Designing a minibinder against a peptidase A2 domain

The starting design is a 91-residue minibinder that lays four strands across its target, a peptidase A2 domain-containing protein from Devosiaceae.

Target sequence: MRCIPIRIEAIGLIVRMGLALPKSEGGKDNIHWIDALIDTGATHTSVSVEIAVAVSLPNVGEDEMITPAGRVAIDLFHGDLALDPDMPTLFRDRRLAGLIHRQPEFDAVLGMDMLSKGVLTFDGPAKTATFCW

Starting binder sequence: MRRPLSGEPVDDSRAALRLLRRHARELLAEHGVTRLPPIDGDPAVVGDDNPLYAFSVPDDSGDPDYFNYFVFVISSDIRLERVYARRFRRQ

In silico complex, binder last:
Amino acid sequence: MRCIPIRIEAIGLIVRMGLALPKSEGGKDNIHWIDALIDTGATHTSVSVEIAVAVSLPNVGEDEMITPAGRVAIDLFHGDLALDPDMPTLFRDRRLAGLIHRQPEFDAVLGMDMLSKGVLTFDGPAKTATFCW
Amino acid sequence: MRRPLSGEPVDDSRAALRLLRRHARELLAEHGVTRLPPIDGDPAVVGDDNPLYAFSVPDDSGDPDYFNYFVFVISSDIRLERVYARRFRRQ
Repeated sequence: MRCIPIRIEAIGLIVRMGLALPKSEGGKDNIHWIDALIDTGATHTSVSVEIAVAVSLPNVGEDEMITPAGRVAIDLFHGDLALDPDMPTLFRDRRLAGLIHRQPEFDAVLGMDMLSKGVLTFDGPAKTATFCW
Repeated sequence: MRRPLSGEPVDDSRAALRLLRRHARELLAEHGVTRLPPIDGDPAVVGDDNPLYAFSVPDDSGDPDYFNYFVFVISSDIRLERVYARRFRRQ
């Protein structure tokens, strides 16, 4: 079982998440580490389009996202994800939603598709949080 | 606070901006946009220190329901390496 620390920030729980060109697409496990907001309310993991383009993730289709203003078309990207910068574990062939927003606090959203693979622990009184898988 | 999208600027930032504007103009024309907006704001650096610029422009049709989003990645030798361009309809 591997465990990583989660930073408790004013906006929420922030974890280091790696992105790599998929090995199935010729990737060499060159991992680009970014900040992801942990969001149990998100069904799918997403990444800002700027990051997906910078990492050269393949654009593999389109989907729609429901916003308060209605349905918005978004691009889908194919990527490998990583957890634990010190001893990386790769999760291959993930489909990532591409968002056109820039937040100062995070570059991505780690959703239930990834969170369901492990145990998320948040202890408010102890001011600790971890994700283990 | 917004994390700066930075590393060292491209070696000649004025040359990089002129290159971006030339290629952006070609891409914008493909999407019906005839006026290049100011390219400003902090560049982004991800991975191998390739700066990028991201911005939206009004659709050239003038229709407020539409805008165009661009991401331009510049290599260290001041070449336009990757471009993302997509027209969005506001909902």

The binder's Val46, Leu52, Ala54 and Val71 cover a target helix bearing Glu50, Ile51, Val53 and Ala54. Its Phe67, Tyr69 and Phe88 gather around Ile100 in a target loop, while its Tyr84 and Arg86 reach the target's Asp75. Nothing here is measured in a lab: every structure and every verdict is a computed prediction. Each variant edits the binder and is compared with the baseline, the best design so far.

What does A44V/G47N/F88Y do? Predicted binding is much stronger, and this becomes the baseline. In the binder's first strand, Val44 reaches the target's Glu50, Ile51 and Arg102, where alanine had no steady contact. Asn47, in a loop, adds a hydrogen bond to the target's His32, and Tyr88 keeps phenylalanine's contact with the target's Ile100. The binder's Arg2 also leaves the like-charged target Arg102. Any of these could help, so no single edit earns the credit.

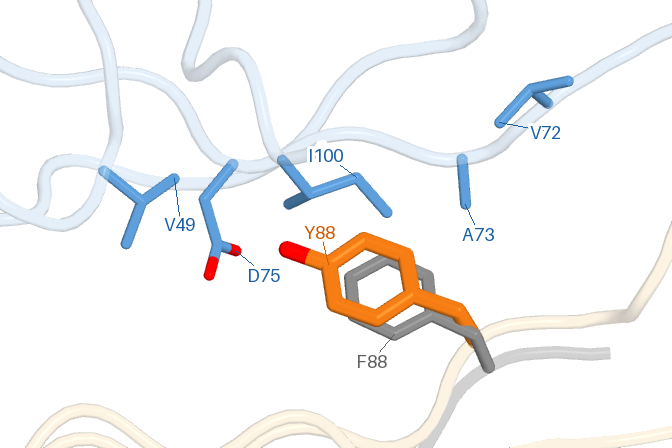
F88Y near the target's Val49, Ala73, Asp75 and Ile100, with the old side chain gray, the new one orange and target residues blue. Throughout, dashed lines are the polar contacts of just the one model drawn; the text follows the consensus of the predictions, so the two can differ.

How does P64D, in a binder loop, fare? It is expected to enhance affinity greatly and is carried forward. Neither proline nor aspartate touches the target steadily, and the shifts elsewhere are small, such as the binder's Val46 meeting the target's His32. The contacts do not explain the gain.

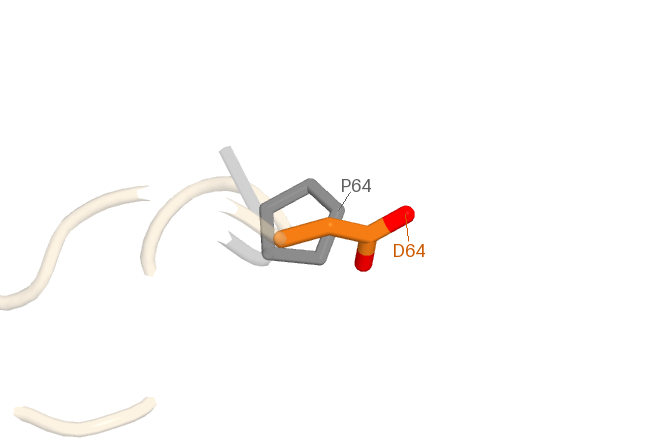
P64D, with no target residue close enough to draw.

What about A54P, in the binder's second strand? It underperforms badly in silico. Proline meets the target's Glu50 and Ala54 just as alanine does, but the binder's Val44 comes away from the target helix. Proline lacks a backbone NH and fits strands poorly, so it may distort the sheet.

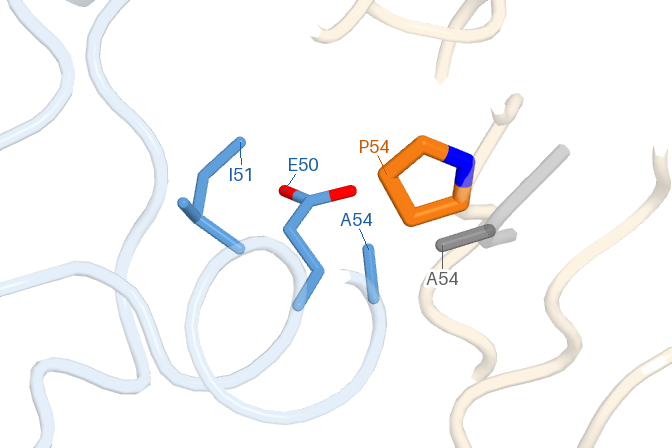
A54P beside the target's Glu50, Ile51 and Ala54.

What follows from R86E, in the fourth strand? Predicted binding is far weaker. The binder's Arg86 forms salt bridges with the target's Glu62 and Asp75. Glutamate loses them, making only a backbone hydrogen bond to the target's Ala73, and the binder shifts. The likely cause is a negative charge facing an acidic patch.

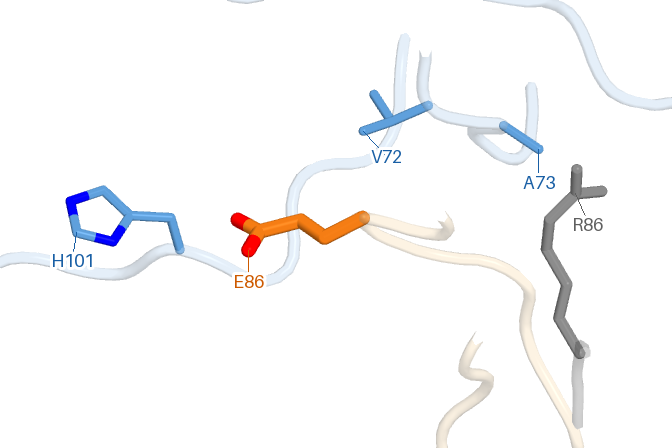
R86E near the target's Val72, Ala73 and His101, with the old binder laid onto the new pose.

Where does V46L/Y69L/Y88N lead? It is expected to reduce affinity sharply. In the baseline, the binder's Val46 touches the target's His32 and Ala54, both tyrosines lean on the target's Ile100, and Tyr69 hydrogen-bonds to that residue's backbone and to the target's Glu50. The variant has no reliable placement. Losing the aromatic rings is a plausible cause, but the edits cannot be separated.

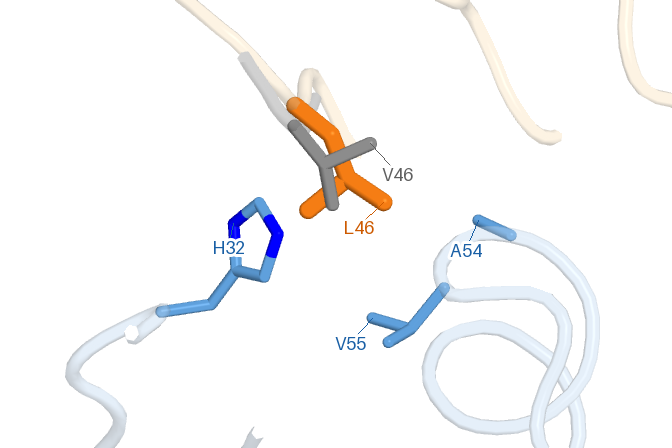
V46L with the target's His32, Ala54 and Val55.

How does V44S/Y88F/Q91R compare? It underperforms by a wide margin in silico. The binder's Ser44 gains hydrogen bonds to the target's Glu50 and Arg102 but gives up valine's contact with Ile51. Phe88 still reaches the target's Ile100, while Arg91, at the binder's tip, only grazes the target's Ala69, against which glutamine rested. Whichever edit is responsible, the new hydrogen bonds do not make up for it.

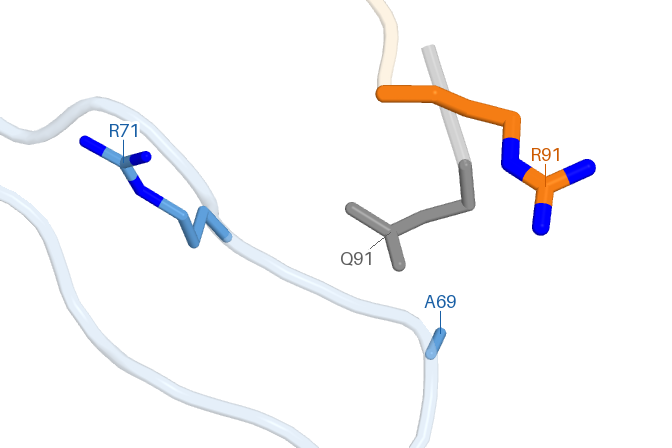
Q91R near the target's Ala69 and Arg71, with the old binder laid onto the new pose.

What happens with P58F, in the second strand? This variant outperforms the baseline in silico and replaces it. Proline has no steady contact, whereas the binder's Phe58 lies against the target's Ile100 and His101. The broad ring probably helps by burying more of this loop.

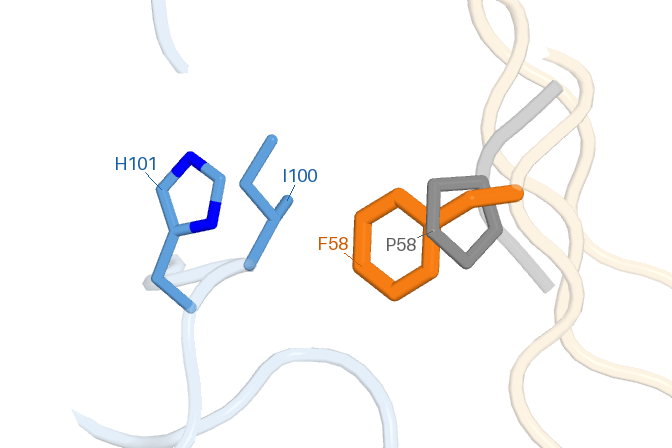
P58F beside the target's Ile100 and His101.

What is the effect of Y69F, in the third strand? Predicted binding drops steeply. Both rings touch the target's Val49 and Ile100, so the direct contacts do not explain it. The binder's Ser56 does lose a backbone hydrogen bond to the target's Glu50. Since Tyr69 bonds to Glu50 in some earlier models, its hydroxyl may help organize this spot.

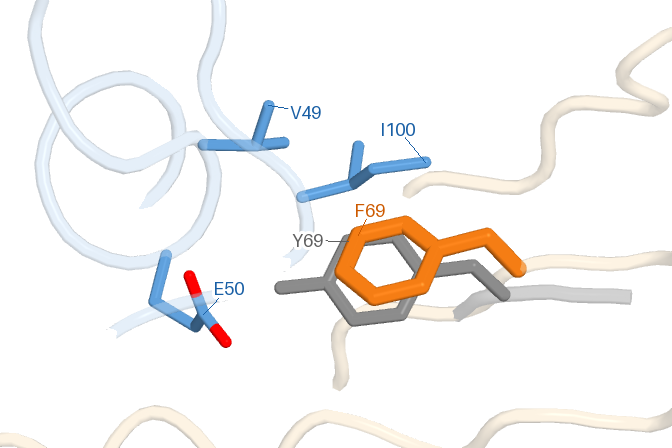
Y69F among the target's Val49, Glu50 and Ile100.

How does R82V, in the fourth strand, turn out? It is expected to reduce affinity. The binder's Arg82 hydrogen-bonds to the backbone of the target's Val53 and Ala54 and touches the target's Ser56, while valine makes no steady contact. Arginine's long, hydrogen-donating side chain seems suited to the exposed carbonyls at a helix end.

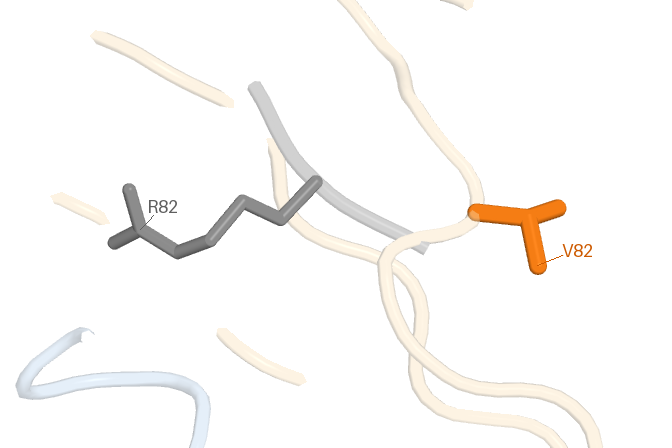
R82V, with the old binder laid onto the new pose and no target residue close enough to draw.

And F67Y, in the third strand? Predicted binding is about the same, and the baseline stays. The binder's Tyr67 only brushes the target's Ile100, which phenylalanine contacts more fully. This position appears to accept either ring.

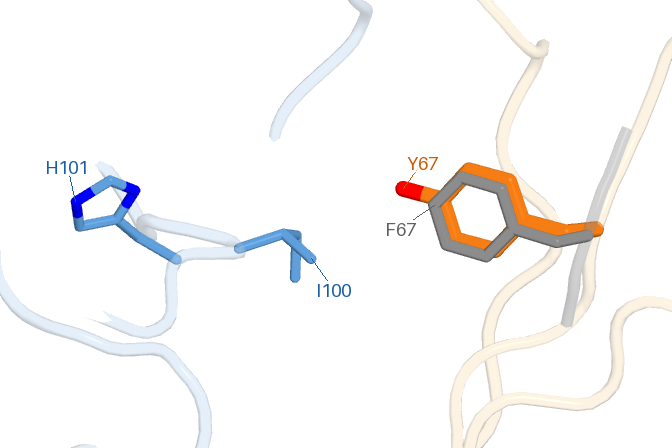
F67Y near the target's Ile100 and His101.

What comes of S56P/V57L/Q91R? It underperforms heavily in silico, and the binder sits differently. The binder's Ser56 hydrogen-bonds to the target's Glu50 through both side chain and backbone, which proline cannot do. Binder position 57 stays out of steady contact, and Arg91 skims the target's Ala69 while losing glutamine's contact with Val72. The lost bonds are a reasonable suspect, though Q91R may contribute.

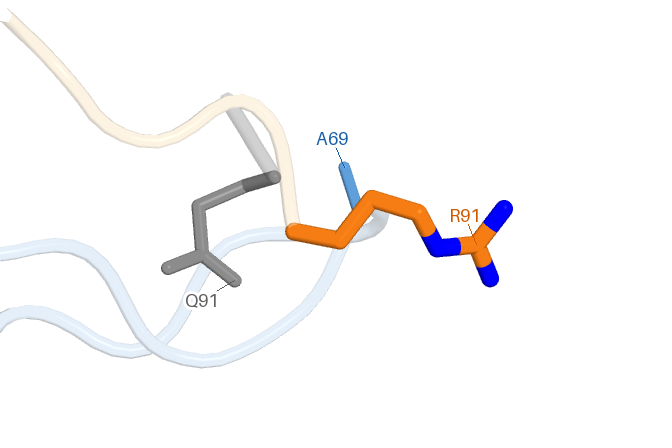
Q91R near the target's Ala69, with the old binder laid onto the new pose.

What does V71S bring to the third strand? Predicted binding is much weaker. The binder's Val71 spans the target's Glu50 and Val53, but serine reaches only Val53, and the binder's Arg86 loses its salt bridge to the target's Glu62. A small polar group probably covers the helix less well, despite new hydrogen bonds elsewhere.

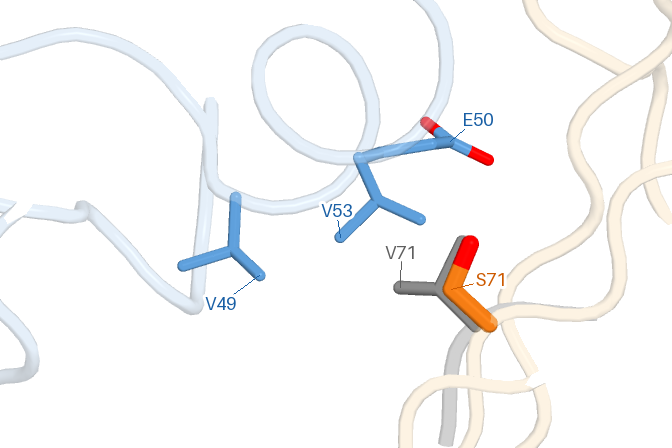
V71S facing the target's Val49, Glu50 and Val53.

How does Y84R perform in the fourth strand? It is expected to reduce affinity considerably. The binder's Tyr84 covers the target's Val49 and Val53 while hydrogen-bonding to Asp75. Arginine keeps Val53 and forms a salt bridge with Asp75, but loses Val49. This partly hydrophobic site seems to value a ring with a polar tip over a complementary charge.

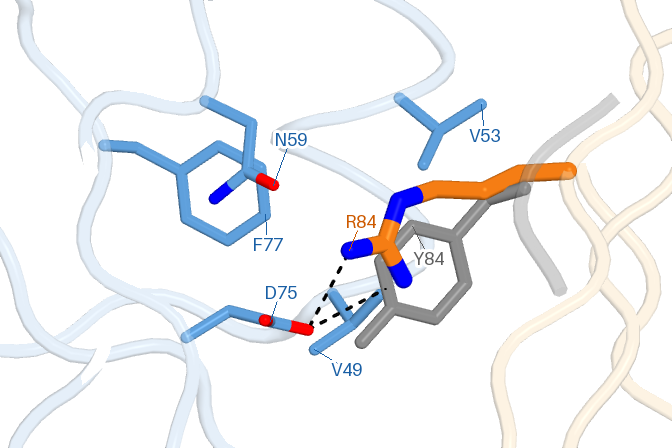
Y84R among the target's Val49, Val53, Asn59, Asp75 and Phe77.

What happens under F58I/Y69N/V71Q? Predicted binding is far weaker, and the binder finds no dependable position. The original side chains cover the target's Ile100, His101, Val49, Glu50 and Val53. Removing rings and putting polar amides into this largely nonpolar center probably undoes the fit, in line with the single edits at binder positions 58, 69 and 71.

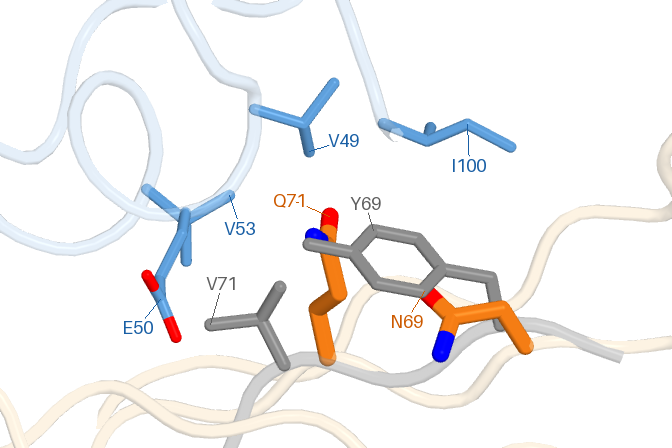
V71Q and Y69N laid onto the earlier pose, near the target's Val49, Glu50, Val53 and Ile100.

How does V44A/Y84L/Y88K fare? It underperforms markedly in silico, and the pose moves. The binder's Ala44 keeps the target's Ile51 but trades Glu50 for Arg102. Leu84 has only a faint contact with the target's Asp75, and Lys88 leaves the target's Ile100. The loss fits a need for tyrosine at binder position 84, although any of the edits may share the blame.

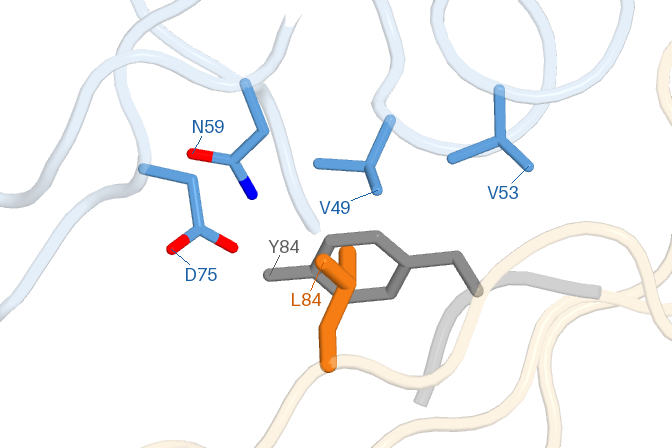
Y84L near the target's Val49, Val53, Asn59 and Asp75, with the old binder laid onto the new pose.

What results from F58I/F67L/R82S? It is expected to reduce affinity greatly. Both binder positions 58 and 67 lose the target's Ile100, with Ile58 just brushing His101. Ser82 lacks arginine's bonds to the target helix backbone. The smaller side chains apparently fall short, though their separate costs are unknown.

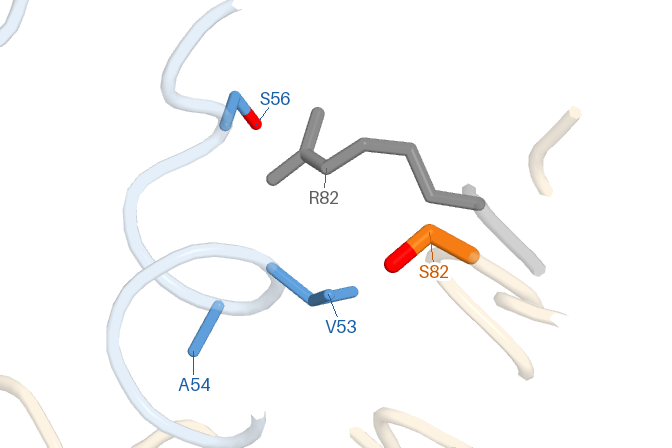
R82S near the target's Val53, Ala54 and Ser56.

The best design overall carries A44V/G47N/P58F/P64D/F88Y. Its predicted binding is far stronger than the starting design's, and its interface is modelled with confidence.

Final binder sequence: MRRPLSGEPVDDSRAALRLLRRHARELLAEHGVTRLPPIDGDPVVVNDDNPLYAFSVFDDSGDDDYFNYFVFVISSDIRLERVYARRYRRQ

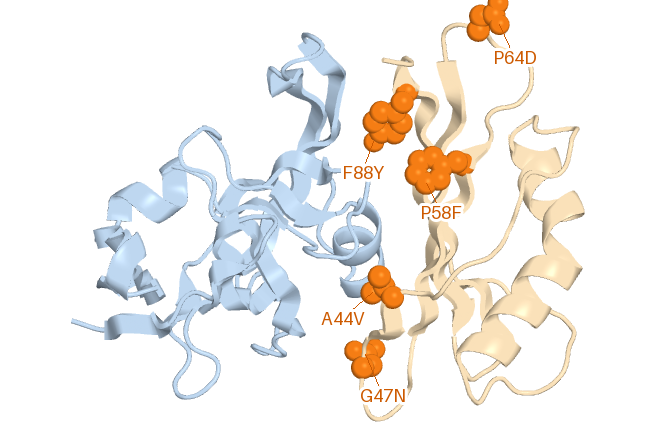
The final complex, with the target pale blue, the binder pale orange and side chains that differ from the start as orange spheres.

The predictions favor a binder that covers the target's helix with compact nonpolar side chains, notably Val71, supported by Val44, Val46 and Ala54. Around the target's Ile100 they favor aromatic rings: Phe58, tyrosine specifically at 69, either phenylalanine or tyrosine at 67 and, less certainly, a ring at 88. The binder's Tyr84 links the helix to the target's Asp75.

The favored polar contacts join the binder's Arg86 to the target's Glu62 and Asp75, its Arg82 to the helix backbone, and its Ser56 to the target's Glu50. Aspartate is preferred to proline at binder position 64, for reasons the contacts leave open. The predictions argue against a negative charge at binder position 86, proline in the second strand, and trading nonpolar cover for polar groups, even when these make new hydrogen bonds or salt bridges.